# How a Nanobody Covers an Acyl Carrier Protein

## The surface and the starting design

Picture a small, mostly helical protein with a greasy patch of leucines and alanines on one face and aspartates around its rim. This is the surface our binder covers, on an acyl carrier protein from *Micromonospora echinofusca*. Carrier proteins of this family hold growing acyl chains on a cofactor attached to a conserved serine.

The binder is a nanobody, a single antibody domain that reaches its target mainly through three loops, CDR1, CDR2 and CDR3. Every structure here, and every verdict on binding, comes from computation; nothing has been measured at the bench. Residues are counted straight along each chain, not by an antibody numbering scheme.

Target sequence: MTGAAEGAEDSHQRILVALVRARGFPQADGDDDLLALGLTSLDLLQLGADIEKEFGVPVDLGVLLAAPSIDSLAGVLRGGAQDEAAAT

Starting nanobody: QVQLQESGGGLVQAGGSLRLSCAASEHDSNINVLGWFRQAPGKEREFVAAIFLGDGFKYYADSVKGRFTISRDNAKRTQYLQMSSLKPEDTAVYYCAAIRRRRSKRDTGPSYYWGQGTQVTVSS

At the outset, the binder's Val33 and Ile99 lie against the target's Leu35, while its Phe47 covers Gly62 and Leu65. In CDR2, Phe52, Phe57 and Tyr59 spread over the target's helices, and Asp55 hydrogen-bonds to Ser41. In CDR3, Tyr112 meets the target's Asp33. Each variant below changes the best design so far, which we call the running best.

## Leu35, Ser41 and the loops that meet them

What does one extra carbon do in CDR1, with isoleucine in place of Val33? The modelled interface improves, and this variant becomes the running best. Valine already rests on the target's Leu35, and isoleucine stays there. The likely gain is a little more greasy surface against a greasy neighbor. Nearby, the binder's Ser111 picks up a hydrogen bond to Asp33, while Tyr112 loses its own.

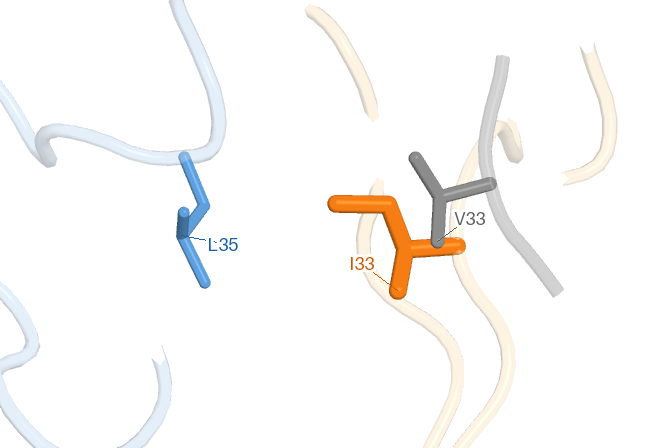
Isoleucine in place of Val33, near the target's Leu35, with the old side chain gray, the new one orange and the target's residue blue. Dashes in these pictures mark polar contacts in a single prediction; the text counts only contacts that most of the models share.

Now CDR2: does a longer acid help, with glutamate in place of Asp55? Predicted binding is essentially unchanged, so the running best stays. Aspartate hydrogen-bonds to the target's Ser41. Glutamate keeps that bond, adds one to Ser41's backbone and leans on Thr40. Both side chains carry the same negative charge, which may be why the swap matters so little.

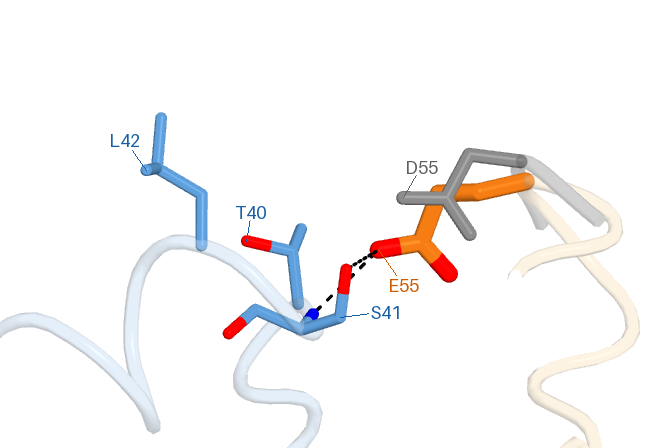
Glutamate in place of Asp55, with the target's Thr40, Ser41 and Leu42.

And in CDR3, what if a greasy side chain takes over from a charged one, leucine in place of Arg100? This replacement is predicted to be deleterious, and it is set aside. Yet arginine only grazes the target's Ala36, and leucine only grazes Leu35 and Ala36. The contacts do not explain the loss.

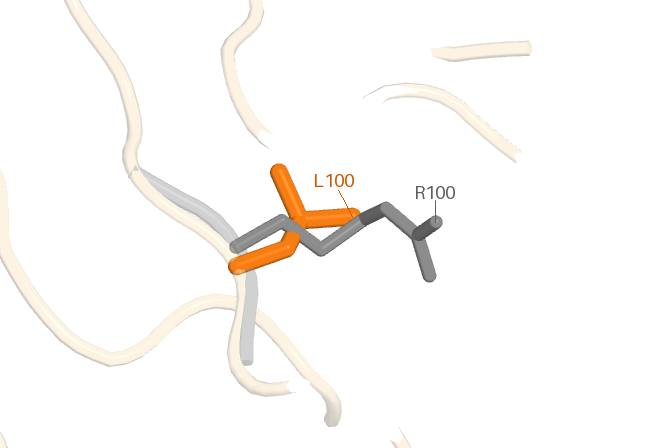
Leucine in place of Arg100, with no target residue close enough to be drawn.

## Asp33 and the third loop

The target's Asp33 is negatively charged. What happens when CDR3 offers it a positive charge, arginine in place of Tyr112? Computed binding goes up, and the arginine is carried forward. In the running best, Tyr112 had been resting on the target's Pro68. Arginine instead forms a salt bridge with Asp33 and hydrogen-bonds to the backbone of Leu65 and Ala67. Opposite charges meeting at the rim are the probable reason.

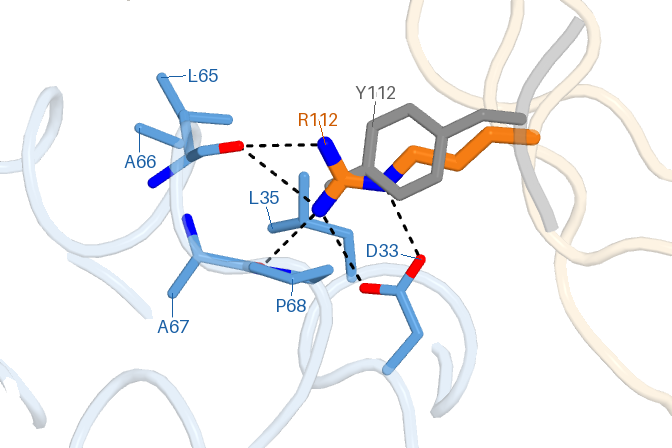
Arginine in place of Tyr112, with the target's Asp33, Leu35, Leu65, Ala66, Ala67 and Pro68.

With that arginine installed, does CDR2 respond differently to glutamate in place of Asp55? The replacement is again predicted to be neutral, and aspartate remains. The contacts repeat themselves: glutamate holds the hydrogen bond to the target's Ser41, adds one to its backbone and touches Thr40. The extra reach still seems to buy nothing.

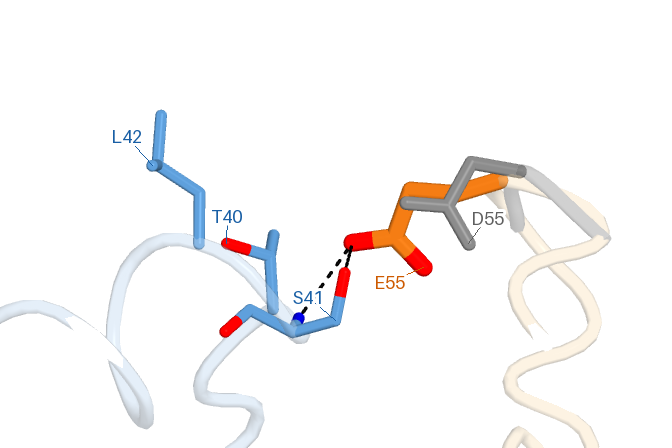
Glutamate in place of Asp55 in the updated design, with the target's Thr40, Ser41 and Leu42.

CDR3 is rich in arginines. Does it need all of them, or will serine do in place of Arg103? Predicted affinity barely moves, and the running best is kept. Neither side chain makes a lasting contact with the target, so it is unsurprising that losing a large, charged group here costs little.

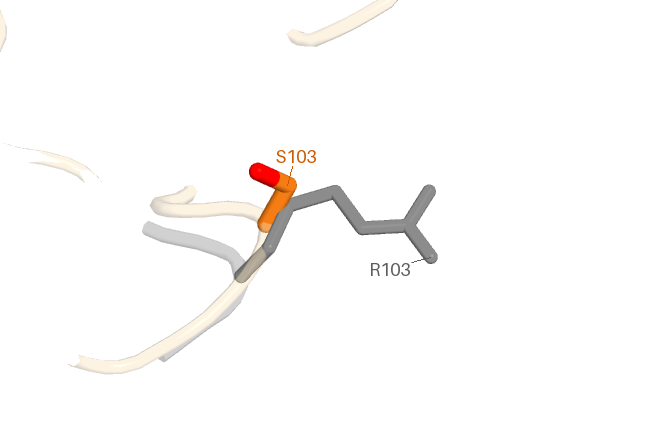
Serine in place of Arg103, with no target residue close enough to be drawn.

What if three positions change together: valine in place of Ile33, proline in place of Arg101 and lysine in place of Ser104? The modelled interface deteriorates, and the trio is dropped. The whole binder shifts on the target. Val33 touches Leu35 and Leu65, Pro101 trades Gly38 for Leu35 and Ala36, and Lys104 finds no lasting partner. Meanwhile Arg102 loses the backbone-to-backbone hydrogen bond it made with the target's Ala36, and the framework's Phe37 and Phe47 come away from Leu65. Those losses may matter, but the variant cannot say which replacement brings them on.

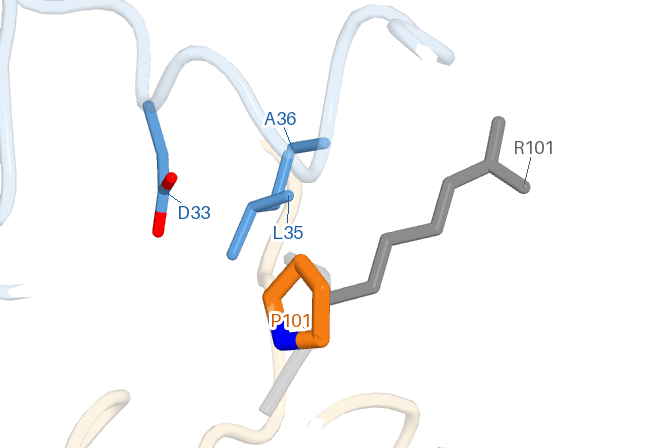
Proline in place of Arg101, with the old binder laid onto the new pose and the target's Asp33, Leu35 and Ala36.

Back to Asp33: what becomes of CDR3 with a second acid facing it, aspartate in place of Ser111? Predicted binding stays about level, and serine keeps its place. Serine hydrogen-bonds to the target's Asp33 and rests against it. Aspartate gives up the bond and sets like charge beside like, but also touches Ala36. Perhaps that added contact offsets the repulsion.

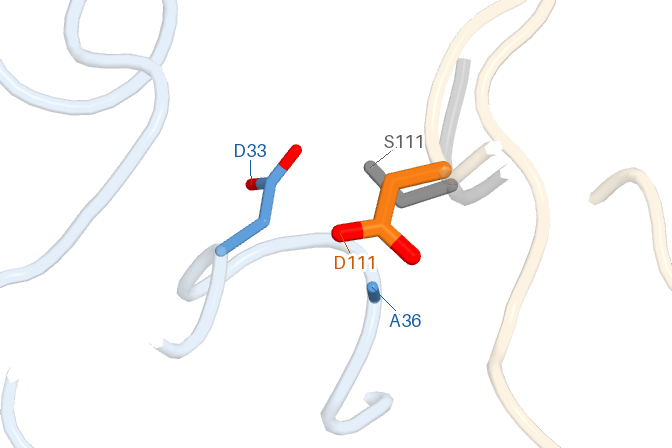
Aspartate in place of Ser111, with the target's Asp33 and Ala36.

## Gly38, Leu61 and the span between the loops

Can the binder do with less at three contact points: asparagine in place of Asp55, isoleucine in place of Tyr59 and glycine in place of Ile99? The combination is expected to reduce affinity, and the running best stands. Asn55 keeps the hydrogen bond to the target's Ser41. Ile59 still covers Leu61 and adds Leu65, but loses tyrosine's hydrogen bond to Leu61's backbone. Gly99 has no side chain to lay on Leu35, so it hardly meets it. Lost greasy cover is a reasonable suspect, though the three replacements cannot be told apart.

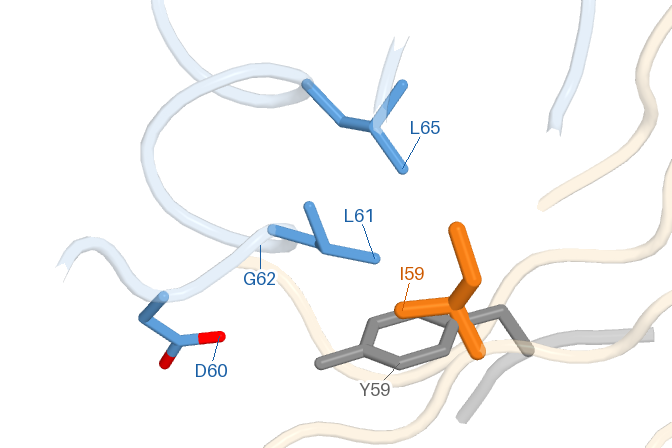
Isoleucine in place of Tyr59, with the target's Asp60, Leu61, Gly62 and Leu65.

Now try another trio, arginine in place of Asn32 in CDR1, with methionine in place of Arg100 and lysine in place of Ser104 in CDR3. What does it do? Computed binding goes up, and all three replacements enter the running best. Asn32 only skims the target's Leu35 and Gly38; Arg32 settles on Gly38 and hydrogen-bonds to the backbone of Leu39. Met100 grazes Ala36 much as arginine did, and Lys104 just reaches Gln27. The clearest new contacts belong to Arg32, but the credit remains shared.

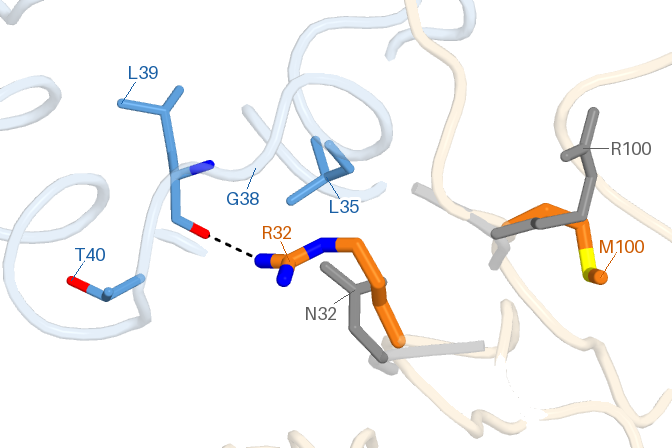
Arginine in place of Asn32 and methionine in place of Arg100, with the target's Leu35, Gly38, Leu39 and Thr40.

## Ser41 and Asp33 revisited

The binder's Phe57 lies on the target's Ser41. Since serine is polar, would a polar partner suit it better, asparagine in place of Phe57? Computed binding goes down by a wide margin, and phenylalanine stays. Asparagine does hydrogen-bond to Ser41, and Tyr59 moves in to touch Ser41 and Leu45. But Ile33 and Ala50 lose Leu65, and Phe52 loses Leu61. A small polar side chain probably cannot replace the broad, greasy aromatic ring.

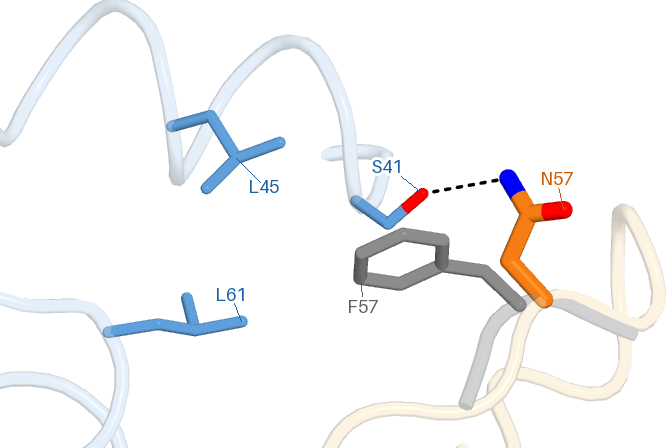
Asparagine in place of Phe57, with the target's Ser41, Leu45 and Leu61.

With CDR1 and CDR3 now altered, is there a new role for position 103, tested by serine in place of Arg103? The replacement is predicted to be neutral once more, and the arginine is left in. Neither residue has a lasting contact with the target, which fits the quiet result.

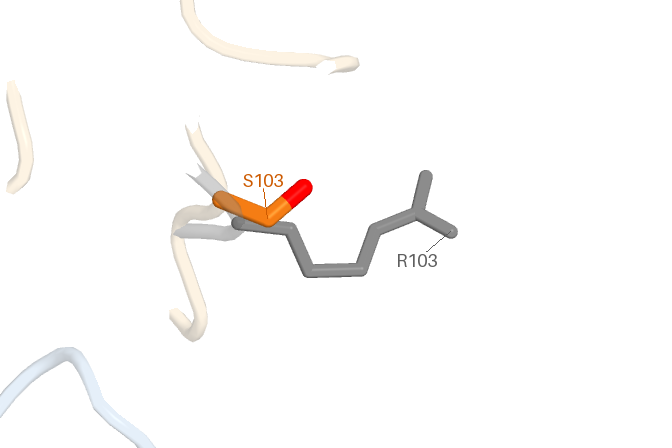
Serine in place of Arg103 in the updated design, with no target residue close enough to be drawn.

If one arginine pairs with the target's Asp33, what of another beside it, arginine in place of Ser111? The modelled interface deteriorates severely, and serine is retained. Arg111 lies against Asp33 and Ala36, but serine's hydrogen bond to Asp33 is gone and no salt bridge replaces it. Elsewhere, Arg102 gains a salt bridge with Asp32, and Ala50 loses Leu65. Size is a plausible culprit: arginine is far bulkier than serine, or than the aspartate tolerated here earlier.

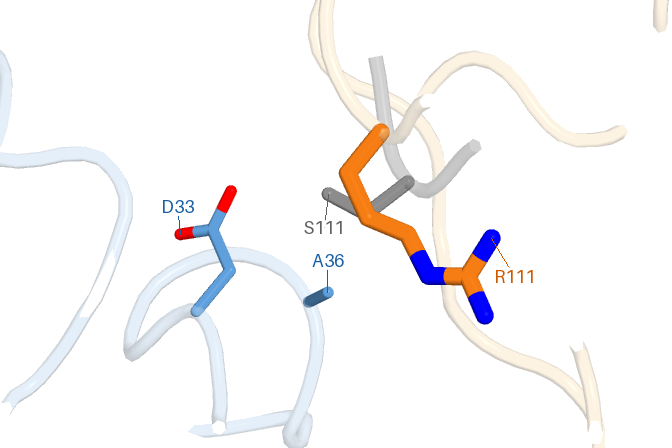
Arginine in place of Ser111, with the target's Asp33 and Ala36.

What do we expect from glutamate in place of Asp55, proline in place of Arg101 and serine in place of Arg103, all at once? This variant is predicted to be strongly deleterious, and nothing from it is kept. Glu55 bonds to the backbone of the target's Ser41 and touches Thr40, while Ile33 and Ala50 lose Leu65. Glutamate and serine were each neutral alone, so suspicion falls on proline. Still, residue 101 only brushes Ala36 before and after, and the contacts do not settle the matter.

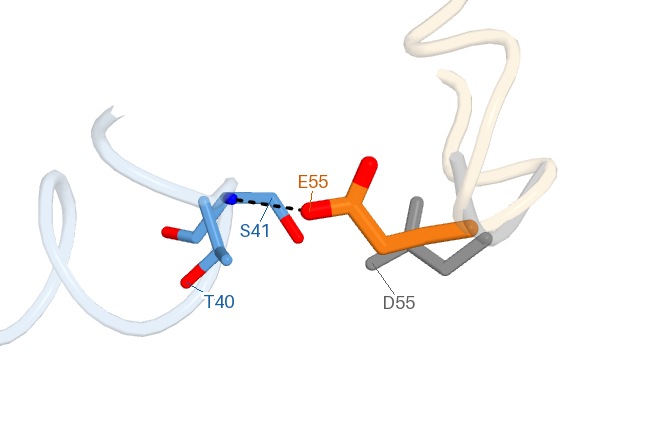
Glutamate in place of Asp55, with the target's Thr40 and Ser41.

## From Gly38 round to Gln27

Can CDR1 return to its original residues, asparagine in place of Arg32 and valine in place of Ile33, with serine in place of Lys104 in CDR3? Predicted binding holds roughly steady, so the running best is not displaced. Asn32 hydrogen-bonds to the backbone of the target's Leu35 and Leu39, while Arg32's contact with Gly38 disappears. Val33 keeps Leu35 but lets go of Leu65, and Ser104 loses the light touch on Gln27. Phe52 shifts toward Thr40 and Leu65. Gains and losses may simply balance.

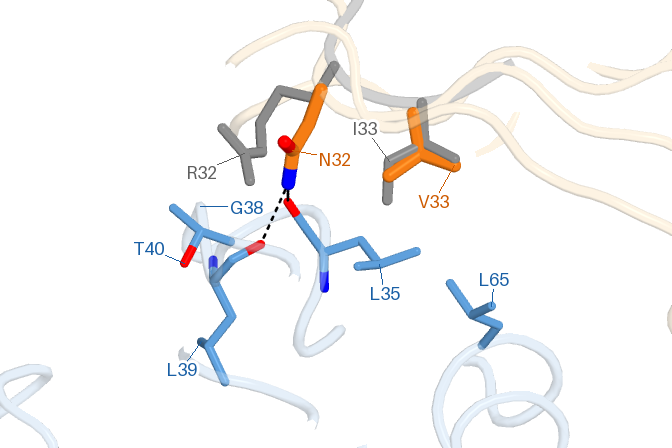
Asparagine in place of Arg32 and valine in place of Ile33, with the target's Leu35, Gly38, Leu39, Thr40 and Leu65.

What if greasy side chains take three places: methionine in place of Tyr59, isoleucine in place of Met100 and phenylalanine in place of Arg102? Computed binding falls sharply, and the trio is rejected. On paper, much survives. Met59 touches the target's Ser41, Leu45 and Leu61, and Phe102 keeps both the backbone hydrogen bond and the contact with Ala36. Arg32 does lose Gly38 and Leu39, and Ile33 loses Leu65. Even so, the contacts do not account for so large a drop, nor single out a replacement.

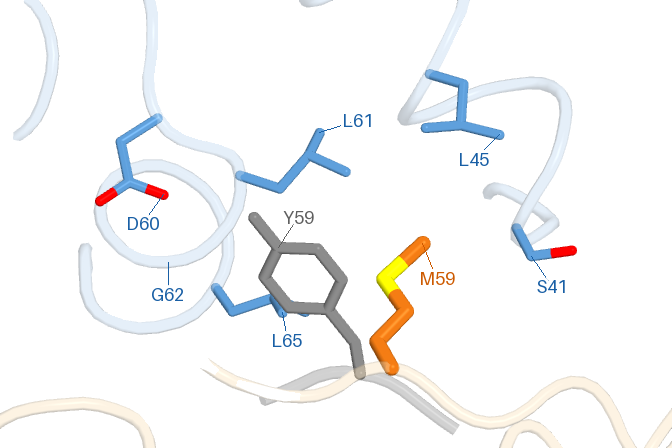
Methionine in place of Tyr59, with the target's Ser41, Leu45, Asp60, Leu61, Gly62 and Leu65.

And valine in place of Met100, leucine in place of Arg102 and tyrosine in place of Lys105? The modelled interface is about as good as before, and the running best does not change. Leu102 preserves the backbone hydrogen bond and the contact with the target's Ala36. Tyr105 gives up lysine's salt bridge with Asp29 but rests on Gln27, where Lys104 joins it. Arg32 again loses Gly38 and Leu39, this time without a net penalty. The new contacts at Gln27 may compensate.

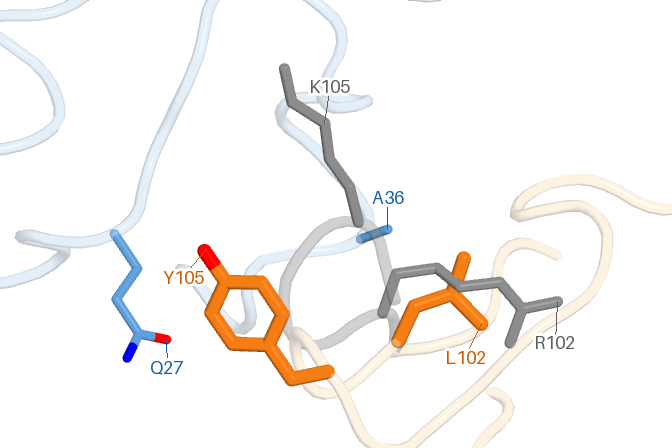
Tyrosine in place of Lys105 and leucine in place of Arg102, with the old binder laid onto the new pose and the target's Gln27 and Ala36.

## The finished design

The best design overall carries five replacements: arginine in place of Asn32, isoleucine in place of Val33, methionine in place of Arg100, lysine in place of Ser104 and arginine in place of Tyr112. Its predicted binding is greatly improved over the starting design, and the model is confident of the interface.

Final nanobody: QVQLQESGGGLVQAGGSLRLSCAASEHDSNIRILGWFRQAPGKEREFVAAIFLGDGFKYYADSVKGRFTISRDNAKRTQYLQMSSLKPEDTAVYYCAAIMRRRKKRDTGPSRYWGQGTQVTVSS

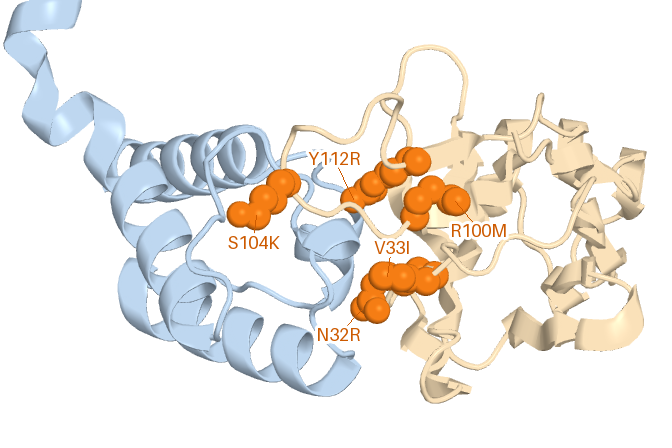
The whole final complex, with the target pale blue, the binder pale orange and the side chains that differ from the start shown as orange spheres.

## What this surface asks of a binder

The predictions favor greasy cover over the leucines. Position 57 wants a broad aromatic; asparagine there is costly despite its hydrogen bond to Ser41. Position 33 suits a branched, greasy side chain, with isoleucine ahead of valine when tested alone, though a later group containing valine comes out level. Tyr59 and Ile99 look worth keeping, but they were only changed in company.

At the rim, charge and size both count. Arginine at 112 suits the target's Asp33, whereas position 111 favors something small: serine or aspartate is accepted, and arginine is not. Position 55 takes aspartate or glutamate equally well when changed alone, as long as Ser41 keeps its partner.

Other lessons are softer. Arginine at 32 arrives with a helpful group, yet asparagine returns in another group without clear loss. Leucine at 100 is unfavorable alone in an early design, while methionine belongs to the improved trio. At 102, the backbone hydrogen bond to Ala36 survives several side chains, and a design that loses it fares worse. Position 103 is free to vary between arginine and serine. Proline at 101 is best avoided, since both groups containing it do badly, although it was never tried alone.